# Fitting a nanobody to a bacterial Ig-like domain

A glutamate sits on a strand of this target, its negative charge next to a patch of valines and serines. The target is a bacterial Ig-like domain-containing protein from Bacillota, possibly just one domain of it, and the binder is a nanobody. Every structure and binding outcome here is a model's prediction, with no assay behind it.

Target: MNDFEGVSMSVVEESISKTGVTVVIENDSEKEMEYGESYALEKKINGRWYKVPIILKGNHGFEAIAYTVPPSSAVEWKTSWNGLYGTLKNGEYRIVKDVMDFREAGDYDKYNLAAEFEINE

Starting nanobody: DVQLVESGGGLVHPGGSLRLSCAASGRTSSLLDMGWFRQAPGKDREFVAAIRLRIGKTYYADSVQGRFTISRDNDKNSVYLQMNSLKPEDTAVYYCAASDDYIRVSSEEEYAYWGRGTQVTVSS

Modelled complex:
Amino acid sequence: MNDFEGVSMSVVEESISKTGVTVVIENDSEKEMEYGESYALEKKINGRWYKVPIILKGNHGFEAIAYTVPPSSAVEWKTSWNGLYGTLKNGEYRIVKDVMDFREAGDYDKYNLAAEFEINE
Amino acid sequence: DVQLVESGGGLVHPGGSLRLSCAASGRTSSLLDMGWFRQAPGKDREFVAAIRLRIGKTYYADSVQGRFTISRDNDKNSVYLQMNSLKPEDTAVYYCAASDDYIRVSSEEEYAYWGRGTQVTVSS
Repeated sequence: MNDFEGVSMSVVEESISKTGVTVVIENDSEKEMEYGESYALEKKINGRWYKVPIILKGNHGFEAIAYTVPPSSAVEWKTSWNGLYGTLKNGEYRIVKDVMDFREAGDYDKYNLAAEFEINE
Repeated sequence: DVQLVESGGGLVHPGGSLRLSCAASGRTSSLLDMGWFRQAPGKDREFVAAIRLRIGKTYYADSVQGRFTISRDNDKNSVYLQMNSLKPEDTAVYYCAASDDYIRVSSEEEYAYWGRGTQVTVSS
């Protein structure tokens, strides 16, 4: 988790809601990084992280869209999870997202980013 | 379209403190990164500190780490530089800079908007 030097993810505090969030993905590395629409939510319960249950019935997936974060830059990415996770309760959470050092099909490295946030409405 | 006005400069003894302010006006809702640079006479302008406005993450030059604190007040479209434990080598004109992109915050050439500067003099 947060396992690539120079690449990080942070929550835009004023964007925090029970149904979504905006994050900033920073790339201070020398590599172009890729990310997509996929993410997961985890909730902290008694000091441990648990996956937030998905409420969407049937098969689900994320759009197969790739974005880039150029070297020495940052981007914003926004998600609304109301359809996938519903309206979250108050608590401590983190959003988990993969980024990739993508070179070609079958030749990439994947890294996990996490950003913590709190809902206390 | 964006104007930056620095204030709070002045003369202070070594070990003293000053607080600089930078007020942004105009099309300020687009601003993403803001920072402070300084230029001593006969020297190149150098990075001091920066903040990513939307997440509050701060960055500092090694020479000021632990002594200077950058902060923001998004409601007033302002950033501040609290300068403590001032040294004679901190004497410079301090410039506020801003960008409407996420940039490499230490690279002065990436900032689109600049203030006119405020003089800070640290002298016994």

Numbering runs sequentially along each chain, without an antibody scheme. The glutamate is target E26, which meets the nanobody's CDR2 loop while CDR3 lies over neighbouring strands. All mutations are in the nanobody, and each design is compared with the parent sequence, the best so far.

## R to H at position 52, K to R at position 57

Q: In CDR2, R52 and K57 both form salt bridges with target E26. Can other basic residues stand in?

A: The pair is predicted to diminish binding sharply, and the model cannot place the nanobody reliably. Histidine is short and mostly uncharged, so it may fail to pair with E26.

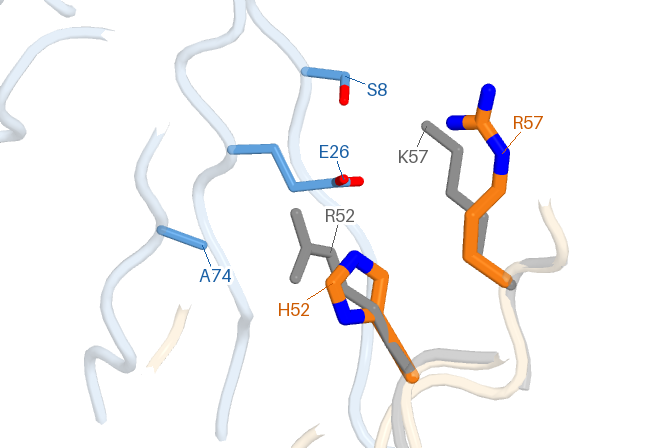
H52 and R57, laid onto the parent's pose, near target S8, E26 and A74, with old side chains gray, new ones orange and target residues blue. In every panel, a dashed line is a polar contact in that particular model; a bond that most other predictions lack is treated as absent in the text.

## Y to S at position 102, R to M at position 104

Q: In CDR3, Y102 covers target V24 and A74 and hydrogen-bonds to E76, while R104 hydrogen-bonds to target S72. What happens when both change?

A: This design is far less likely to bind, by the model, and has no dependable pose. Losing the ring probably leaves a hydrophobic patch uncovered, and methionine cannot replace arginine's hydrogen bond.

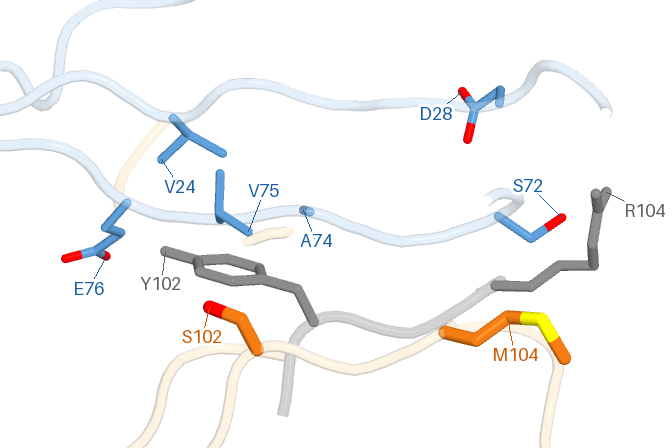
S102 and M104 replacing Y102 and R104, near target V24, S72, A74 and E76.

## R to K at position 104, E to A at position 108

Q: R104 bonds to target S72, while E108, also in CDR3, has no lasting contact. How do lysine and alanine fare?

A: They are predicted to boost binding and enter the parent sequence. K104 rests against S72 without the hydrogen bond, and A108 makes no contact. Removing a negative charge may suit this acidic target, but neither mutation is tested alone.

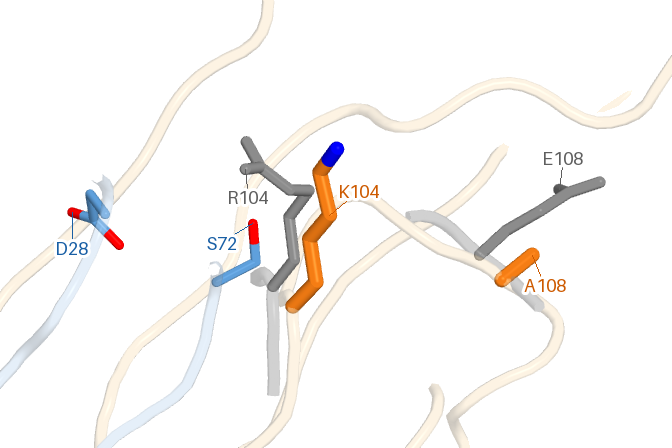
K104 and A108 replacing R104 and E108, with target D28 and S72.

## G to S at position 56, D to T at position 101

Q: Neither G56 in CDR2 nor D101 in CDR3 steadily touches the target. Does mutating them matter?

A: The change is predicted to be advantageous, and both mutations are carried forward. The new residues also make no steady contact, so any explanation, such as firmer loops or less negative charge, is a guess.

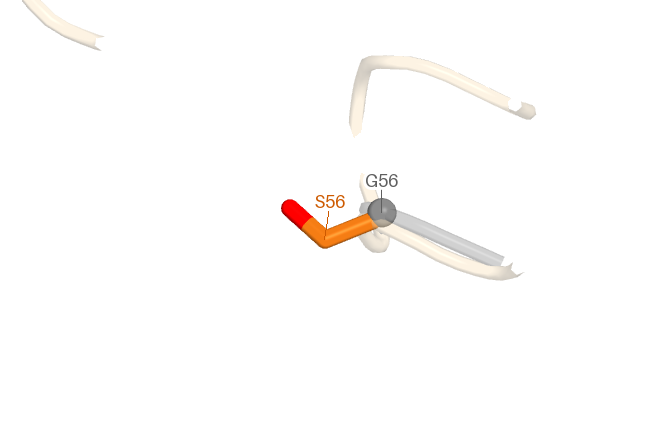
S56 replacing G56, with no target residue close enough to draw.

## I to T at position 103, V to L at position 105

Q: In CDR3, I103 grazes target S72 and V105 has no regular partner. What do these swaps do?

A: They are predicted to be tolerated, with no clear gain, so the parent stays. Both positions remain peripheral, and nanobody K57 stops packing against target E26.

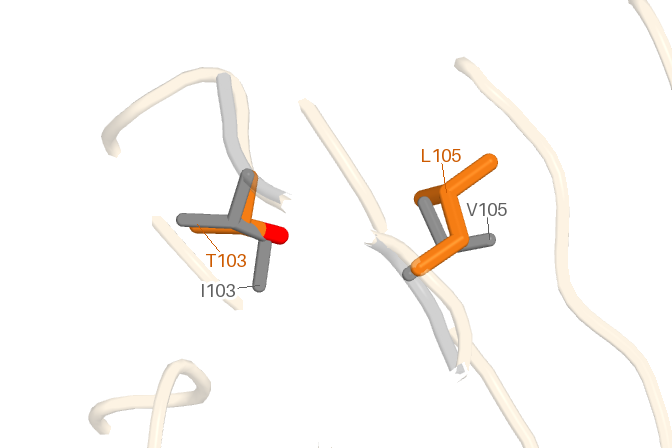
T103 and L105 replacing I103 and V105, with no target residue nearby.

## R to S at position 52, Y to T at position 102

Q: R52 pairs with target E26, and Y102 spans target V24, A74 and E76. Will small polar residues serve?

A: Predicted binding falls steeply, and no convincing complex emerges. Serine lacks the charge and threonine the broad ring, so both loops probably lose a foothold.

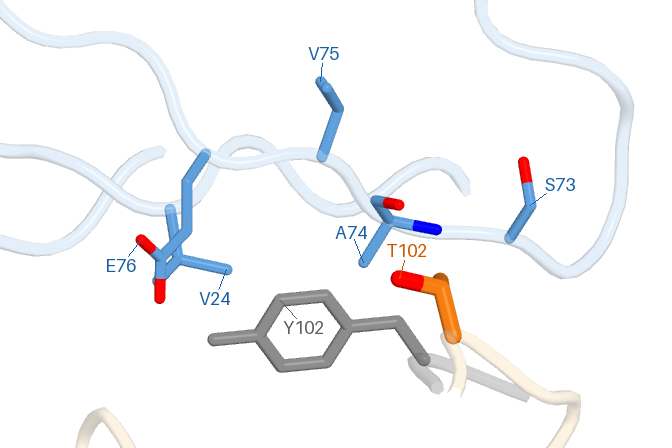
T102 replacing Y102, laid onto the parent's pose, near target V24, A74 and E76.

## R to H at position 52, R to L at position 54

Q: R52 pairs with target E26, while its CDR2 neighbour R54 lies on target V12 and bridges to E14 and E76. How does replacing both arginines turn out?

A: It is predicted to be very damaging, leaving the pose uncertain. Three target glutamates presumably lose positive partners at once.

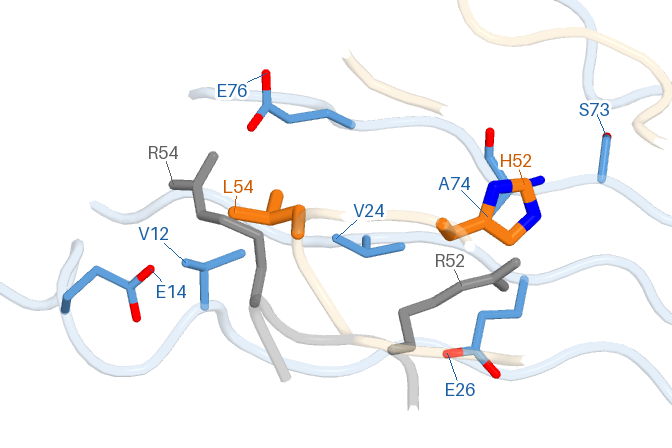
H52 and L54 replacing the arginines, near target V12, E14, E26 and E76.

## I to V at position 55, Y to F at position 102

Q: I55 in CDR2 nestles against target S10, V12 and V24, and Y102 hydrogen-bonds to target E76. What does trimming each by one group do?

A: By the model, the nanobody becomes much less likely to bind. V55 keeps the same neighbours, F102 adds target V75, and nanobody Y59 gains packing on target E26. However, phenylalanine has no hydroxyl for E76, a plausible cost alongside valine's smaller volume.

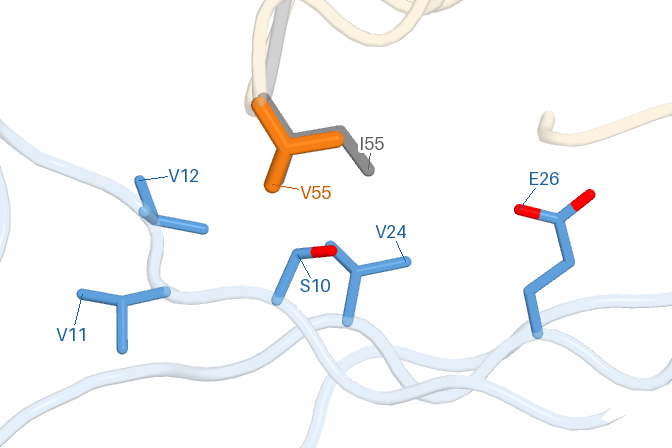
V55 replacing I55, near target S10, V12 and V24.

## I to E at position 55, Y to W at position 102

Q: I55 and Y102 both touch target V24. How do an acid and a larger ring fare there?

A: They are predicted to diminish binding greatly, and the model settles on no pose. Glutamate likely suits neither the valines nor the surrounding acids, and tryptophan may not reproduce tyrosine's fit.

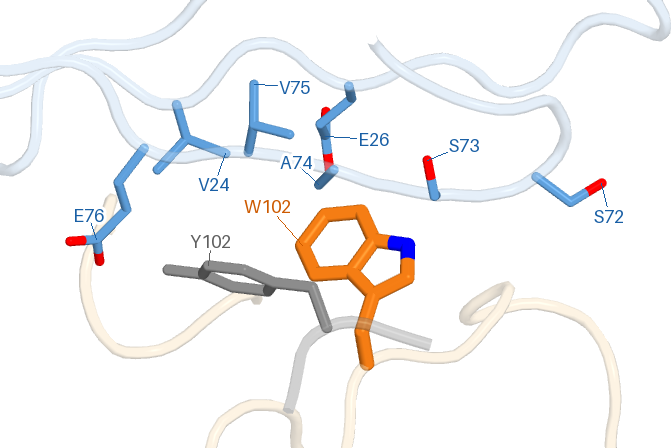
W102 replacing Y102, near target V24, A74 and E76.

## I to L at position 55, I to M at position 103

Q: I55 sits on target S10, V12 and V24, and I103 brushes target S72. Are other hydrophobic residues equivalent?

A: This design is less likely to bind, by the model. Both residues keep their partners, so the contacts do not explain the drop, though isoleucine's shape may fit position 55 better.

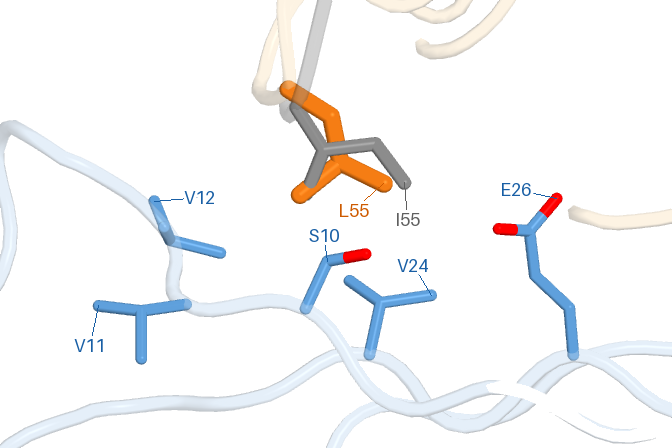
L55 replacing I55, near target S10, V12 and V24.

## R to K at position 54, K to R at position 104

Q: R54 bridges to target E14 and E76, and K104 leans on target S72. What if they trade side chains?

A: The exchange is predicted to be damaging. R104 regains its hydrogen bond to S72 and adds a salt bridge to target D28, while K54 keeps E76 but loses E14. Lysine's smaller charged tip may be a poorer match at position 54.

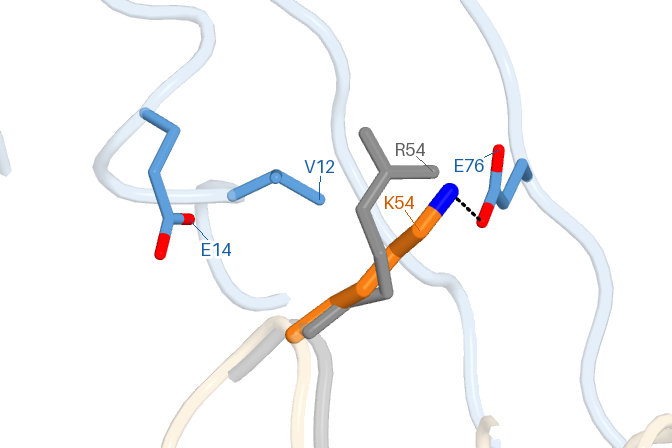
K54 replacing R54, near target V12, E14 and E76.

## R to S at position 52, I to N at position 103

Q: R52 forms a salt bridge with target E26, and I103 only skims target S72. What follows when both become neutral and polar?

A: The modelled chance of binding drops sharply, with no trustworthy pose. Since position 103 accepted threonine earlier, the missing arginine is the likelier cause.

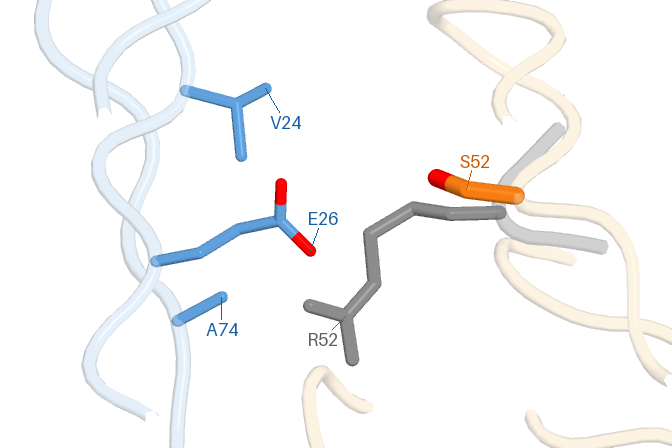
S52 replacing R52, near target V24, E26 and A74.

## L to I at position 32, R to Y at position 52

Q: L32 in CDR1 lightly touches target E76, and R52 pairs with target E26. How do isoleucine and tyrosine compare?

A: They are predicted to be highly damaging. I32 loses its contact, and Y52 only grazes target E26 and A74, while nanobody Y59 takes over packing on E26 from K57. Bulk apparently cannot replace charge.

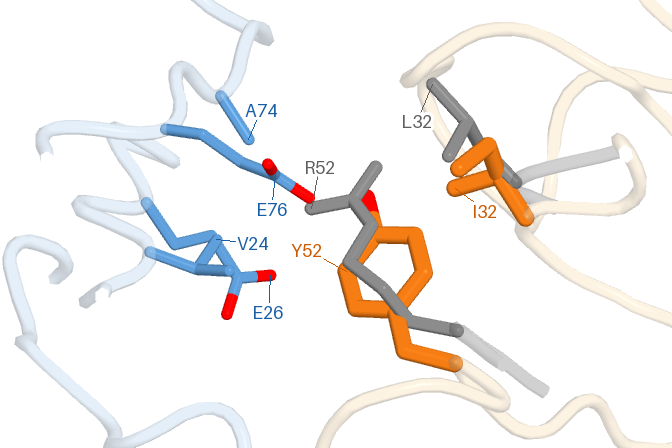
I32 and Y52 replacing L32 and R52, near target V24, E26, A74 and E76.

## D to E at position 100, V to L at position 105

Q: D100 and V105, both in CDR3, lack steady target contacts. What does lengthening each do?

A: The pair is predicted to boost binding and joins the parent sequence. Neither gains a partner, and nanobody K57 stops packing on target E26, so the contacts offer no explanation. L105 appeared earlier in a neutral design, which hints at E100 without isolating it.

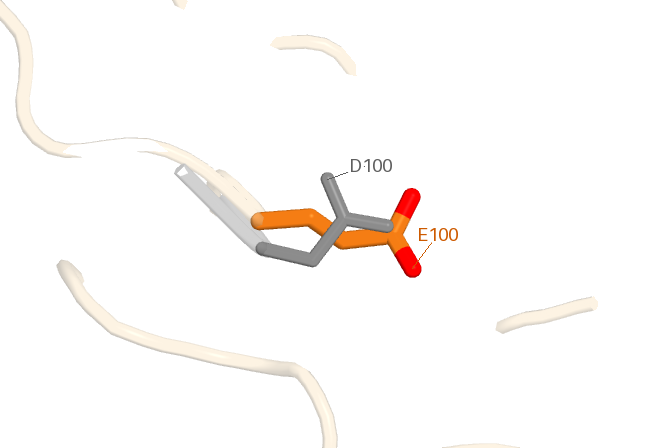
E100 replacing D100, with no target residue within drawing range.

## R to K at position 54, Y to M at position 59

Q: In this parent, R54 touches target V12 and bridges to E76, while Y59 in CDR2 hydrogen-bonds to target E26. Can lysine and methionine fill in?

A: The model rates this design less likely to bind. K54 keeps the salt bridge, but M59 loses contact, probably leaving E26 less well held. Nanobody K57 also shifts, trading a hydrogen bond to target S8 for a salt bridge to D28.

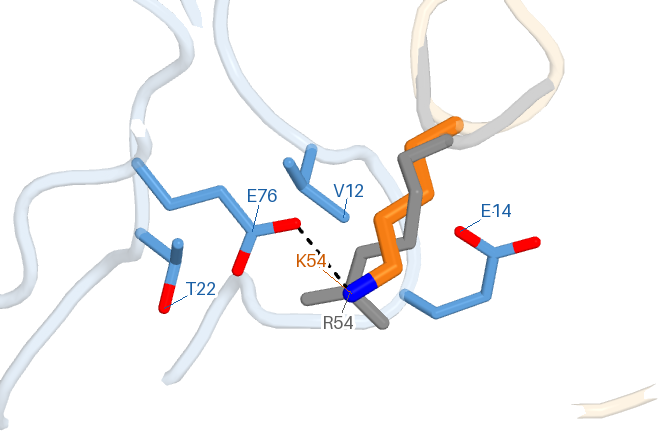
K54 replacing R54, near target V12, E14 and E76.

## R to Y at position 52, I to V at position 103

Q: R52 both packs against and pairs with target E26, and I103 is at the edge of target S72. What do these mutations bring?

A: A large loss of binding is predicted. V103 remains marginal, and Y52 lies against E26 without a salt bridge, again suggesting that the charge matters.

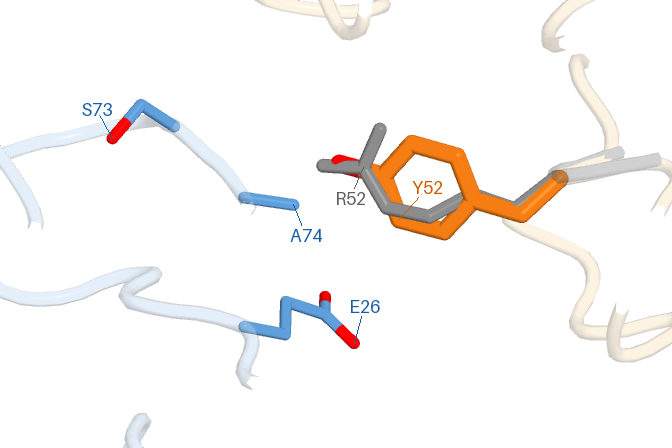
Y52 replacing R52, near target E26, S73 and A74.

## R to M at position 54, Y to K at position 59

Q: R54 bridges to target E76, and Y59 bonds to target E26. Can the positive charge move from one position to the other?

A: The move is predicted to diminish binding severely. M54 still touches target V12 but loses the salt bridge, K59 finds no partner, and nanobody K57 again trades target S8 for D28. Charge seems useful only where it can reach an acid.

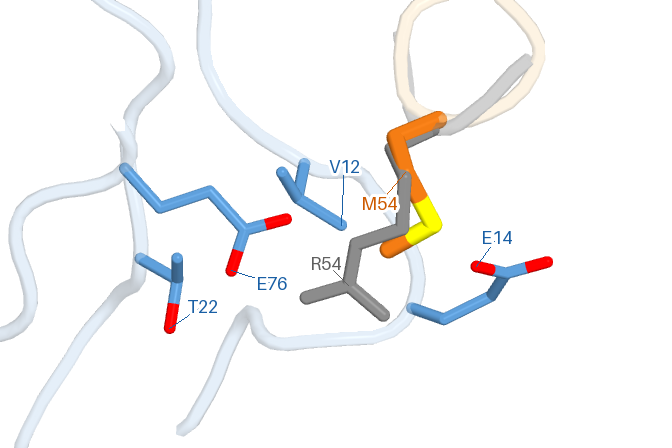
M54 replacing R54, near target V12, E14 and E76.

## What this target wants

The best design carries S56, E100, T101, K104, L105 and A108. By the model, it is far more likely to bind than the starting nanobody, and its interface is predicted with confidence.

Final nanobody: DVQLVESGGGLVHPGGSLRLSCAASGRTSSLLDMGWFRQAPGKDREFVAAIRLRISKTYYADSVQGRFTISRDNDKNSVYLQMNSLKPEDTAVYYCAASETYIKLSSAEEYAYWGRGTQVTVSS

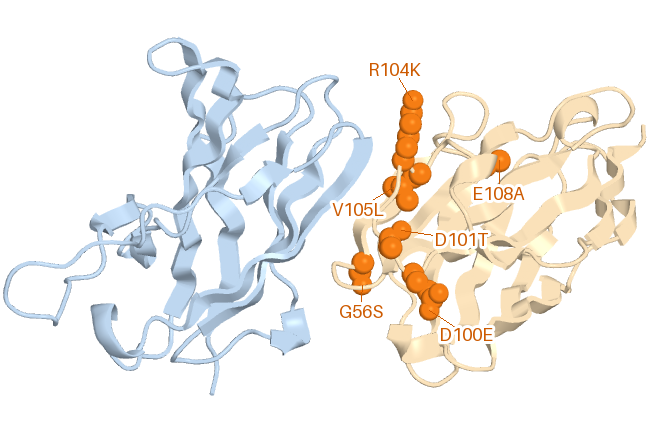
The final complex, with the target pale blue, the nanobody pale orange and mutated side chains as orange spheres.

The predictions favor surrounding target E26 with nanobody R52, K57 and Y59, which supply two positive charges and a hydroxyl. They also favor arginine at position 54 to pair with target E76, isoleucine at 55 against target S10, V12 and V24, and tyrosine at 102 to cover target V24 and A74 while bonding to E76. At the rim, K104 only needs to rest on target S72.

Mutations came in pairs, so individual roles are inferred. Still, the predictions argue against removing the charge at 52 or 54, putting an acid at 55, or dropping the hydroxyl at 59 or 102, and even conservative swaps in this core fare poorly. They favor keeping the core intact and varying the loop positions around it.